A minibinder against an Actinoplanes anti-sigma factor antagonist

The surface this binder covered, on an anti-sigma factor antagonist from Actinoplanes, was a stretch of largely hydrophobic helices bordered by loops bearing acidic side chains. The binder was a helical protein of 67 residues. Every structure and binding outcome here came from prediction, and none was measured.

Target sequence: MSEQYLSVSVEQVAPAVTVLTPIGEIDRDSSPALAEAAEPPLDADGCRLIVDLSGVTFCDSAGINLLFRLHRRVAARGGAVSVAGARGIVLQALTVINMSRMLSMHPTLDEAVREATA

Starting binder: PPPSLEEYYRGMDGEDGEETRLGLIRNLHEHGDYKPGMSRAERKENFKKQLAKNEAALERVKAERAA

Predicted complex (target, then binder):
Amino acid sequence: MSEQYLSVSVEQVAPAVTVLTPIGEIDRDSSPALAEAAEPPLDADGCRLIVDLSGVTFCDSAGINLLFRLHRRVAARGGAVSVAGARGIVLQALTVINMSRMLSMHPTLDEAVREATA
Amino acid sequence: PPPSLEEYYRGMDGEDGEETRLGLIRNLHEHGDYKPGMSRAERKENFKKQLAKNEAALERVKAERAA
Repeated sequence: MSEQYLSVSVEQVAPAVTVLTPIGEIDRDSSPALAEAAEPPLDADGCRLIVDLSGVTFCDSAGINLLFRLHRRVAARGGAVSVAGARGIVLQALTVINMSRMLSMHPTLDEAVREATA
Repeated sequence: PPPSLEEYYRGMDGEDGEETRLGLIRNLHEHGDYKPGMSRAERKENFKKQLAKNEAALERVKAERAA
């Protein structure tokens, strides 16, 4: 059962380009819902996965660790993970671990989609 | 003994940068969002406090490098 304070939607916006849109708070109890939503696109070689964080108001170490694991799995299959729209405490958390050294971070979803479809 | 936060930040862009990020994520997990008996609200507040400590350590390392 996913936690009621996180919902996740999935949209394939182009061949091999998928946007995950979590809304709410990502923590140890809710992060499995995001991990489950990511599973179908992770099975494709060369998958470009965009996580739109613009609707995420809180993300702790569990959410950060999930992003790290998604990056490792997707990169191993020749794909890439990027994030869009992180702000507030979510952006602060990603900044203190220098996440941008591992994956692309964009201020908006449109910019992330443009990069992934270019 | 485990590295201090400053030691992690001093090594962040070195040859072991990914290992350093894993260590920082682990530090946030161990000190930020976990303690038996905490409510969800308390875990969030504890994470915010730990995040502030990480930010302060990062700023101290930046200040060392500018000096």

Each trial mutated the parent, meaning the best binder so far, which stayed in place unless a variant surpassed it.

1. We begin with glutamate 18 to phenylalanine, in the binder's second helix. The glutamate lay against target Phe68 and formed a salt bridge with Arg72. The mutation was predicted to be neutral. The ring touched both residues and target Met102, so added packing may have offset the lost bridge.

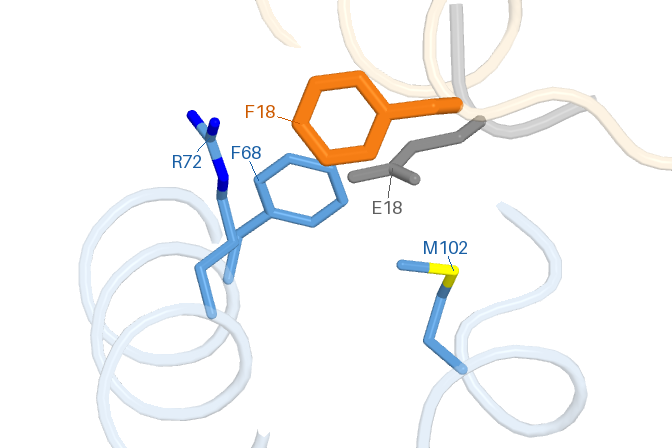
Glutamate 18 to phenylalanine near target Phe68, Arg72 and Met102, with the old side chain gray, the new one orange and target residues blue. In every panel, a dashed line is a polar contact in that particular model; some don't hold up in repeat predictions, and the text doesn't count them.

2. Arginine 21 to glutamate changed a side chain that rested on target Ile97, Arg101 and Met102 and hydrogen-bonded to the Asn98 backbone. Predicted binding was reduced. Glutamate only grazed the target, probably because a carboxylate suited neither nonpolar surface nor backbone carbonyls.

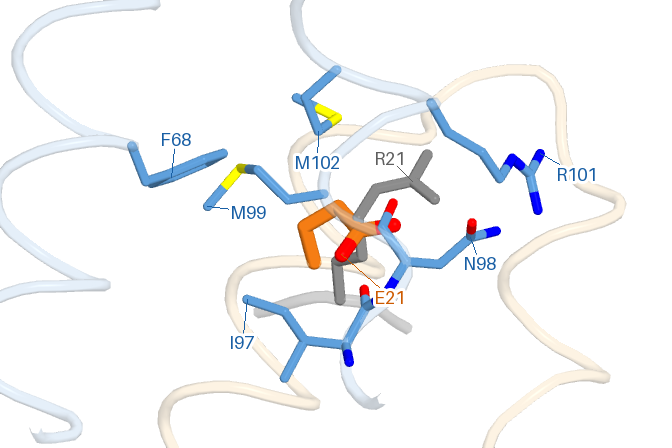
Arginine 21 to glutamate, with target Ile97, Asn98, Arg101 and Met102.

3. Next came glutamate 18 to tyrosine, histidine 29 to phenylalanine and leucine 58 to valine. Glu18 had paired with target Arg72, His29 hydrogen-bonded to Ser61, and Leu58 brushed Val96. Predicted binding was essentially unchanged. Tyr18 hydrogen-bonded to target Arg72, Phe29 reached Ile97 and Val58 met Val96, without evident net benefit.

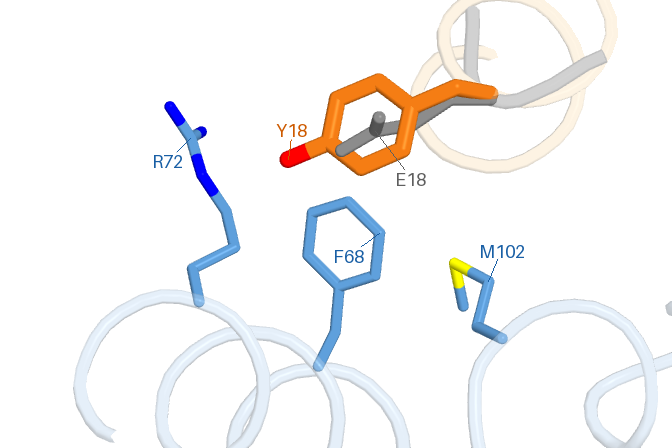
Glutamate 18 to tyrosine, with target Phe68, Arg72 and Met102.

4. Aspartate 13 to glutamate, glutamate 18 to glycine and aspartate 33 to glutamine altered the partners of target Arg101, Arg72 and Ser61, respectively. The set was predicted to be deleterious. Both salt bridges disappeared, Gln33 scarcely reached target Ser61, and the binder shifted. Glycine may also have loosened the helix.

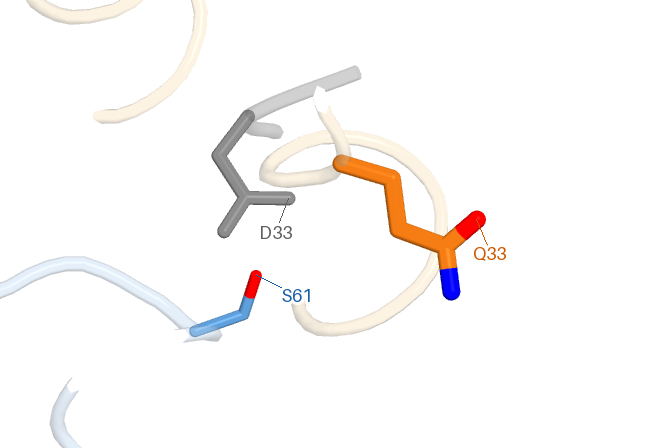
Aspartate 33 to glutamine near target Ser61, with the old binder superimposed on the new pose.

5. Tyrosine 9 to arginine, leucine 28 to glutamine and leucine 58 to lysine were tried together. Tyr9 had hydrogen-bonded to the backbone of target Val96, while both leucines made glancing contacts. Predicted binding fell. Lys58 gained hydrogen bonds to target Thr95 and Asn98, but Arg9 and Gln28 found no stable partners, and those losses perhaps weighed more.

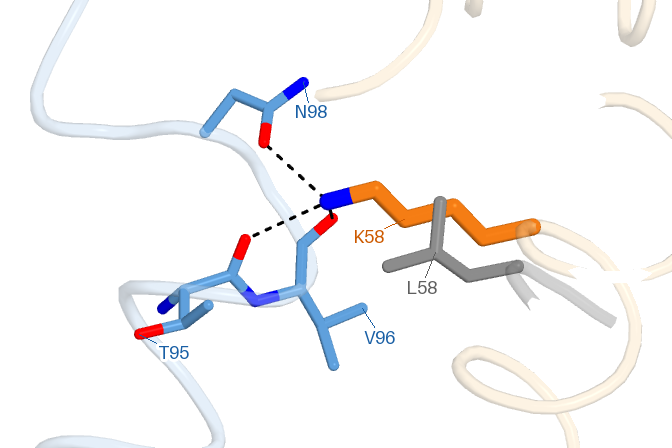
Leucine 58 to lysine, with target Thr95, Val96 and Asn98.

6. Arginine 21 to asparagine shortened the side chain lying across target Ile97, Arg101 and Met102. This was predicted to be neutral. The amide hydrogen-bonded to the target backbone at Ile97 and Asn98 and still touched Met102, suggesting that arginine's charge and length were dispensable.

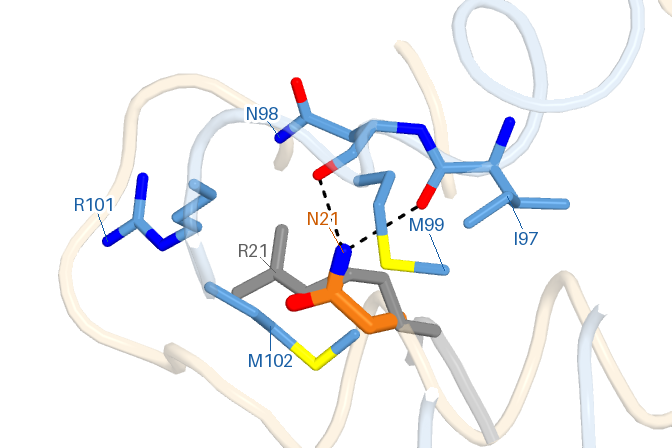
Arginine 21 to asparagine, with target Ile97, Asn98 and Met102.

7. Leucine 22 to arginine replaced a second-helix contact with target Phe68. Predicted binding stayed about the same. Arginine's aliphatic stem presumably stood in for leucine against the ring, although its charge sat near target Arg72.

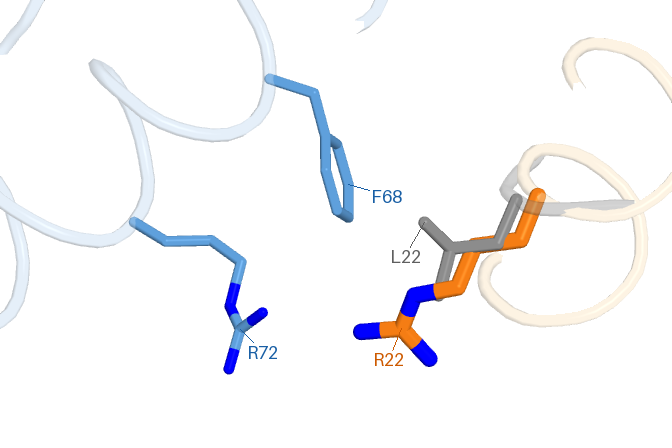
Leucine 22 to arginine, with target Phe68 and Arg72.

8. The first helix received tyrosine 8 to leucine, tyrosine 9 to leucine and methionine 12 to leucine. Tyr8 had no lasting contact, Tyr9 engaged target Val96, and Met12 touched Ile97 and Asn98. The combination was predicted to be neutral. Leu9 lost the hydrogen bond and Leu12 kept only target Asn98, which suggested some tolerance along this helix.

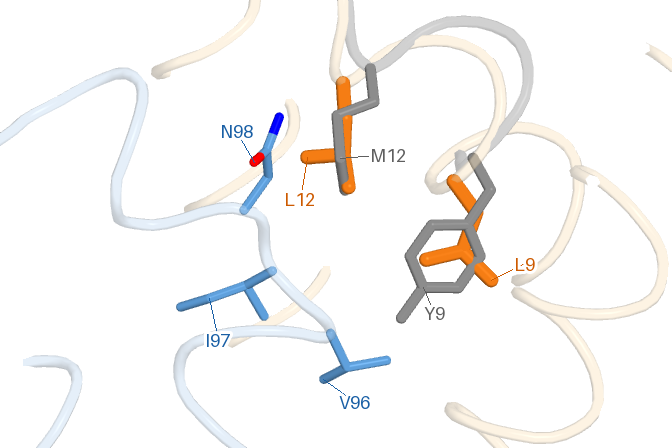
Methionine 12 to leucine and tyrosine 9 to leucine, with target Val96, Ile97 and Asn98.

9. Methionine 12 to glutamate, histidine 29 to leucine and arginine 40 to tryptophan spanned the interface. Met12 had touched target Ile97 and Asn98, His29 bonded to Ser61, and Arg40 bridged Glu25 and Asp27. Predicted binding was reduced. Glu12 made little contact, Leu29 lost the hydrogen bond, and Trp40 bonded to target Glu25 without complementing its charge. Any of these could have contributed.

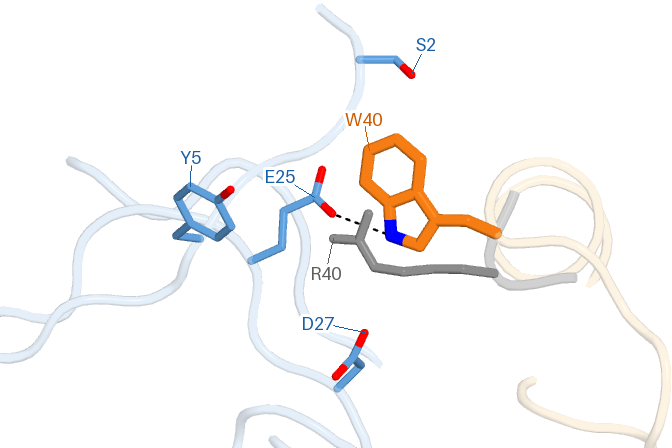
Arginine 40 to tryptophan, with target Tyr5, Glu25 and Asp27.

10. Lysine 44 to arginine, in the third helix, changed a residue that paired with target Glu25 and leaned on Phe58. Predicted binding was effectively unchanged. Arginine kept both contacts and added a bridge to target Asp27, so further charge pairing apparently offered little here.

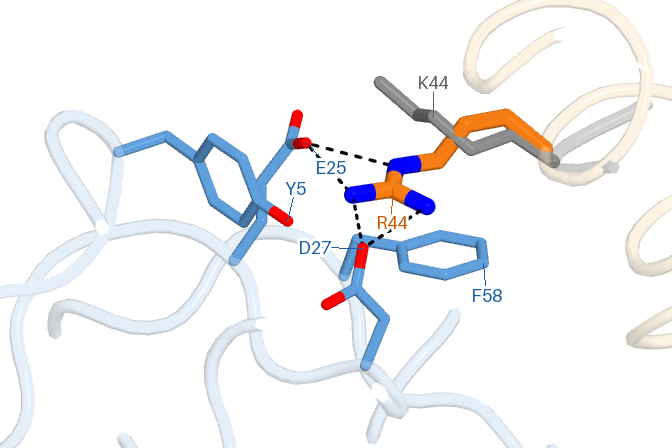
Lysine 44 to arginine, with target Glu25, Asp27 and Phe58.

11. Lysine 53 to valine involved a third-helix position with no persistent target contact. It was predicted to be neutral. Valine also stayed clear of the target, which probably explained the indifference.

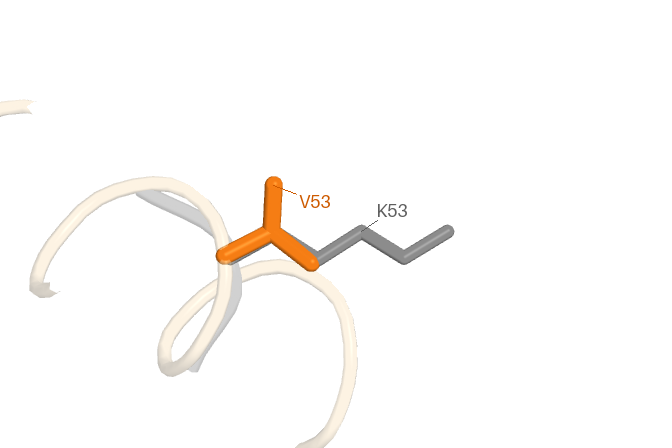
Lysine 53 to valine, with no target residue near enough to draw.

12. Now consider tyrosine 8 to leucine, methionine 12 to phenylalanine and lysine 44 to leucine. Tyr8 was off the interface, Met12 touched target Ile97 and Asn98, and Lys44 engaged Glu25 and Phe58. The set was predicted to be beneficial, and all three mutations passed into the new parent. Leu8 remained free, Phe12 lay on target Asn98, and Leu44 kept Phe58 while surrendering the salt bridge. This trial alone could not apportion the credit.

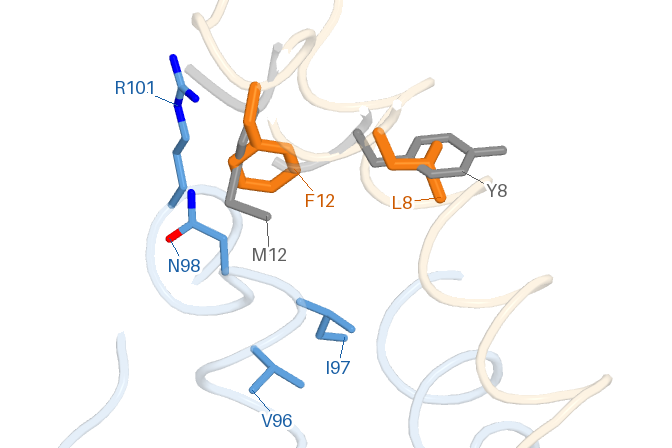
Methionine 12 to phenylalanine and tyrosine 8 to leucine, with target Val96, Ile97, Asn98 and Arg101.

13. Arginine 21 to tryptophan, isoleucine 25 to tyrosine and arginine 40 to methionine followed. In this parent, Arg21 bonded to the target backbone at Ile97 and Asn98, Ile25 touched Ile64, and Arg40 paired with Glu25. Predicted binding was sharply reduced. Trp21 reached target Phe68 and Tyr25 moved to Ser61 and Asn65, while Met40 lost the bridge. The bulky rings may have crowded the helix, since binder Leu22 and Leu28 also lost contacts.

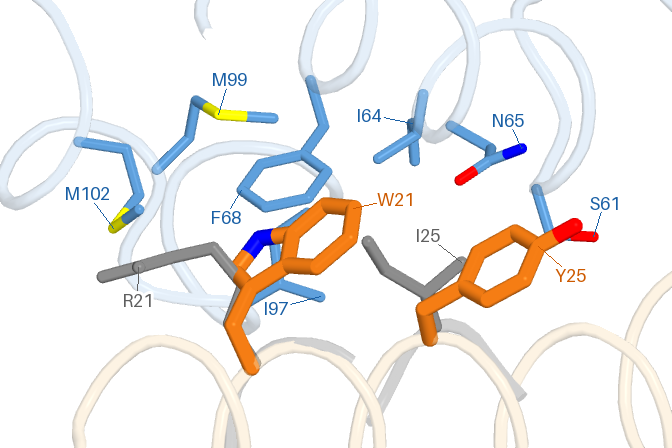
Arginine 21 to tryptophan and isoleucine 25 to tyrosine, with target Ser61, Ile64, Asn65, Phe68 and Ile97.

14. Phenylalanine 12 to leucine, glutamate 18 to lysine and leucine 24 to phenylalanine changed the partners of target Asn98, Arg72 and Ile97, respectively. Together they were predicted to be deleterious. Leu12 reached target Phe68 and Met102, and Phe24 moved to Val96. Lys18 made no sustained contact, possibly repelled by target Arg72.

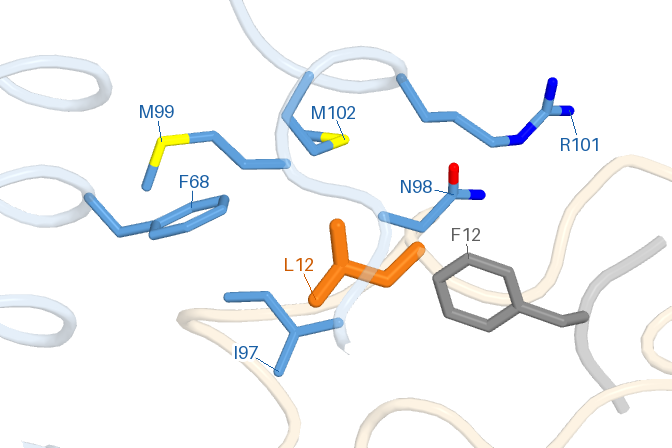
Phenylalanine 12 to leucine near target Phe68, Asn98 and Met102, with the old binder superimposed on the new pose.

15. Tyrosine 9 to leucine, phenylalanine 12 to leucine and histidine 29 to arginine replaced residues touching target Val96, Asn98 and Ser61, respectively. Predicted binding dropped. Leu12 held its contact, but Leu9 and Arg29 lost their hydrogen bonds. Both leucines had been tolerated in trial 8, which cast suspicion on Arg29, although the parent differed.

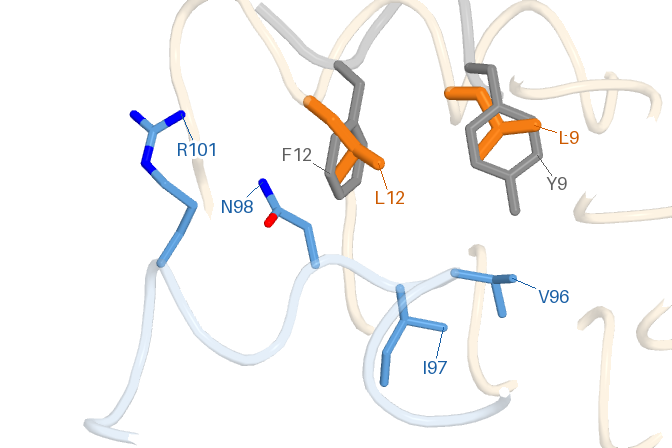
Phenylalanine 12 to leucine and tyrosine 9 to leucine, with target Val96, Ile97 and Asn98.

16. Leucine 44 to lysine restored the original residue where leucine rested on target Phe58. The reversal was predicted to be deleterious. Lysine still touched the ring and regained target Glu25, while binder Arg43 lost both. Leu44 therefore mattered in this parent, plausibly as the better nonpolar partner for the ring.

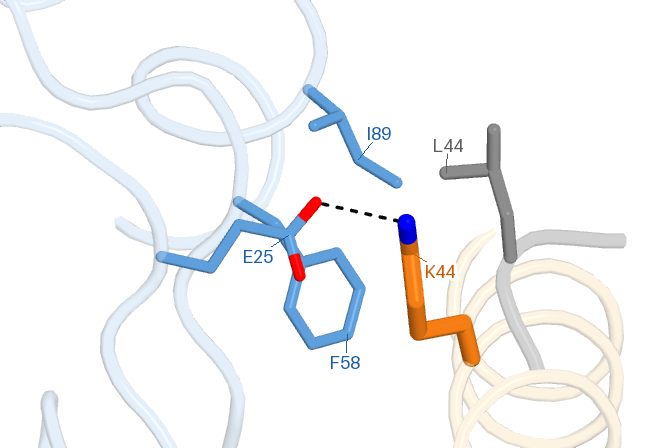
Leucine 44 to lysine, with target Glu25, Phe58 and Ile89.

17. Leucine 44 to alanine trimmed that same partner of target Phe58. Predicted binding was reduced. Alanine still reached the ring but presumably covered less of it, suggesting that size counted along with hydrophobicity.

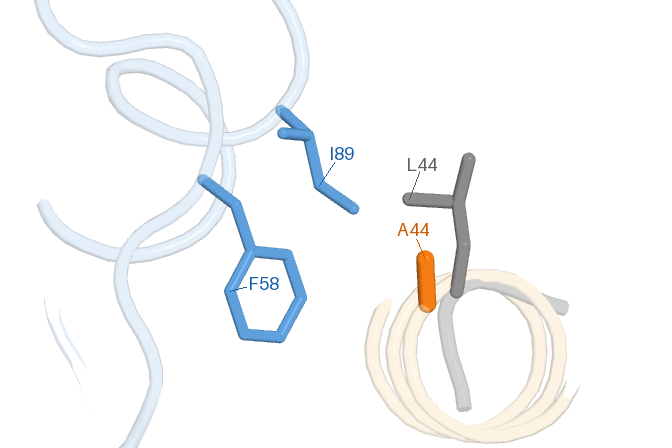
Leucine 44 to alanine, with target Phe58 and Ile89.

18. Glutamate 18 to arginine, leucine 24 to valine and arginine 43 to glutamine were combined. Glu18 had paired with target Arg72, Leu24 touched Ile97, and Arg43 bridged Glu25 and Asp27. The set was predicted to be strongly deleterious. The binder could not be placed reliably, so new contacts were unknown, though disrupting charge pairs at both ends was a plausible cause.

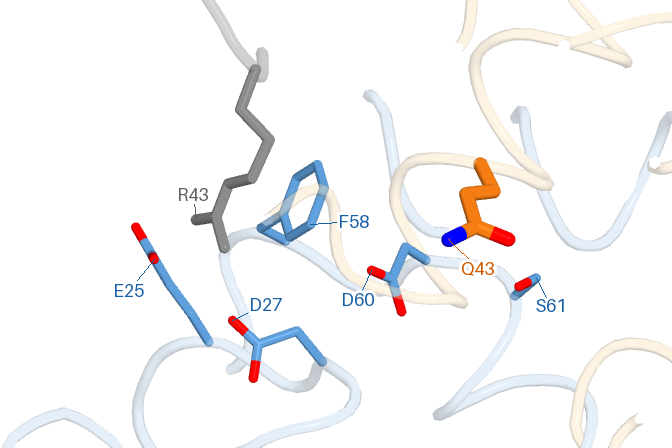
Arginine 43 to glutamine near target Glu25, Asp27 and Phe58, with the variant superimposed on the earlier pose.

19. Arginine 21 to valine replaced the side chain that bonded to the target backbone at Ile97 and Asn98 and touched Met102. Predicted binding was improved, and the mutation was kept. Valine nestled against target Phe68, Asn98 and Met102, and binder Glu18 also reached Met102. A compact nonpolar group apparently suited this patch better than a long charged one.

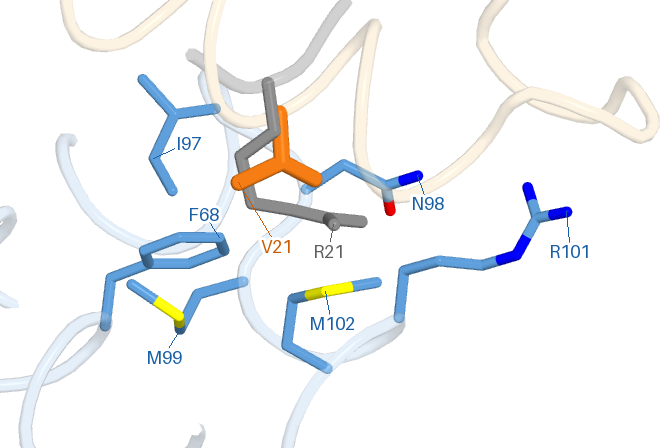
Arginine 21 to valine, with target Phe68, Asn98 and Met102.

That variant was the best overall, carrying Leu8, Phe12, Val21 and Leu44. Its interface was modelled with confidence, and its predicted binding was greatly improved over the start.

Final binder: PPPSLEELYRGFDGEDGEETVLGLIRNLHEHGDYKPGMSRAERLENFKKQLAKNEAALERVKAERAA

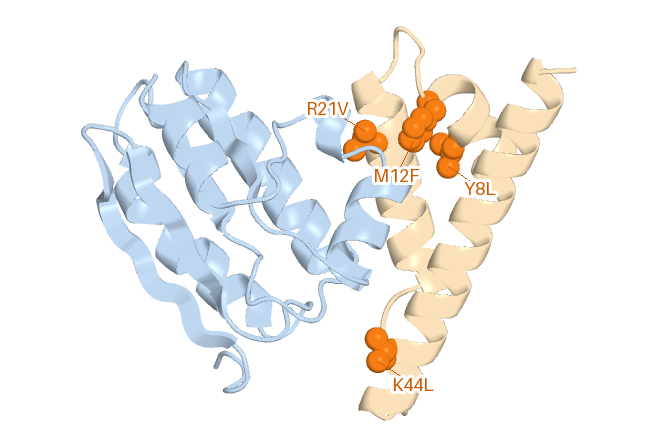
The final complex, with the target pale blue, the binder pale orange and side chains that differ from the start as orange spheres.

So what did this target want? The predictions favored well-sized hydrophobic side chains at two sites: valine at binder position 21, against target Phe68 and Met102, and leucine at 44, against target Phe58. Around them, binder Phe12 met target Asn98, Leu24 and Ile25 covered Ile97 and Ile64, and Phe47 and Leu51 lay on Ile89 and Ala93. None of these surrounding positions was tested alone.

At the edges, the favored designs kept binder Arg40 and Arg43 facing the target's acidic loop, Tyr9 and His29 making hydrogen bonds, and Glu18 beside target Arg72, where an aromatic ring served about equally well. The predictions argued against glutamate at 21 and against lysine or alanine at 44. Less certainly, because the mutations came in groups, they also argued against positive charge at 18, large rings at 21 and 25, and loss of the arginines at 40 and 43.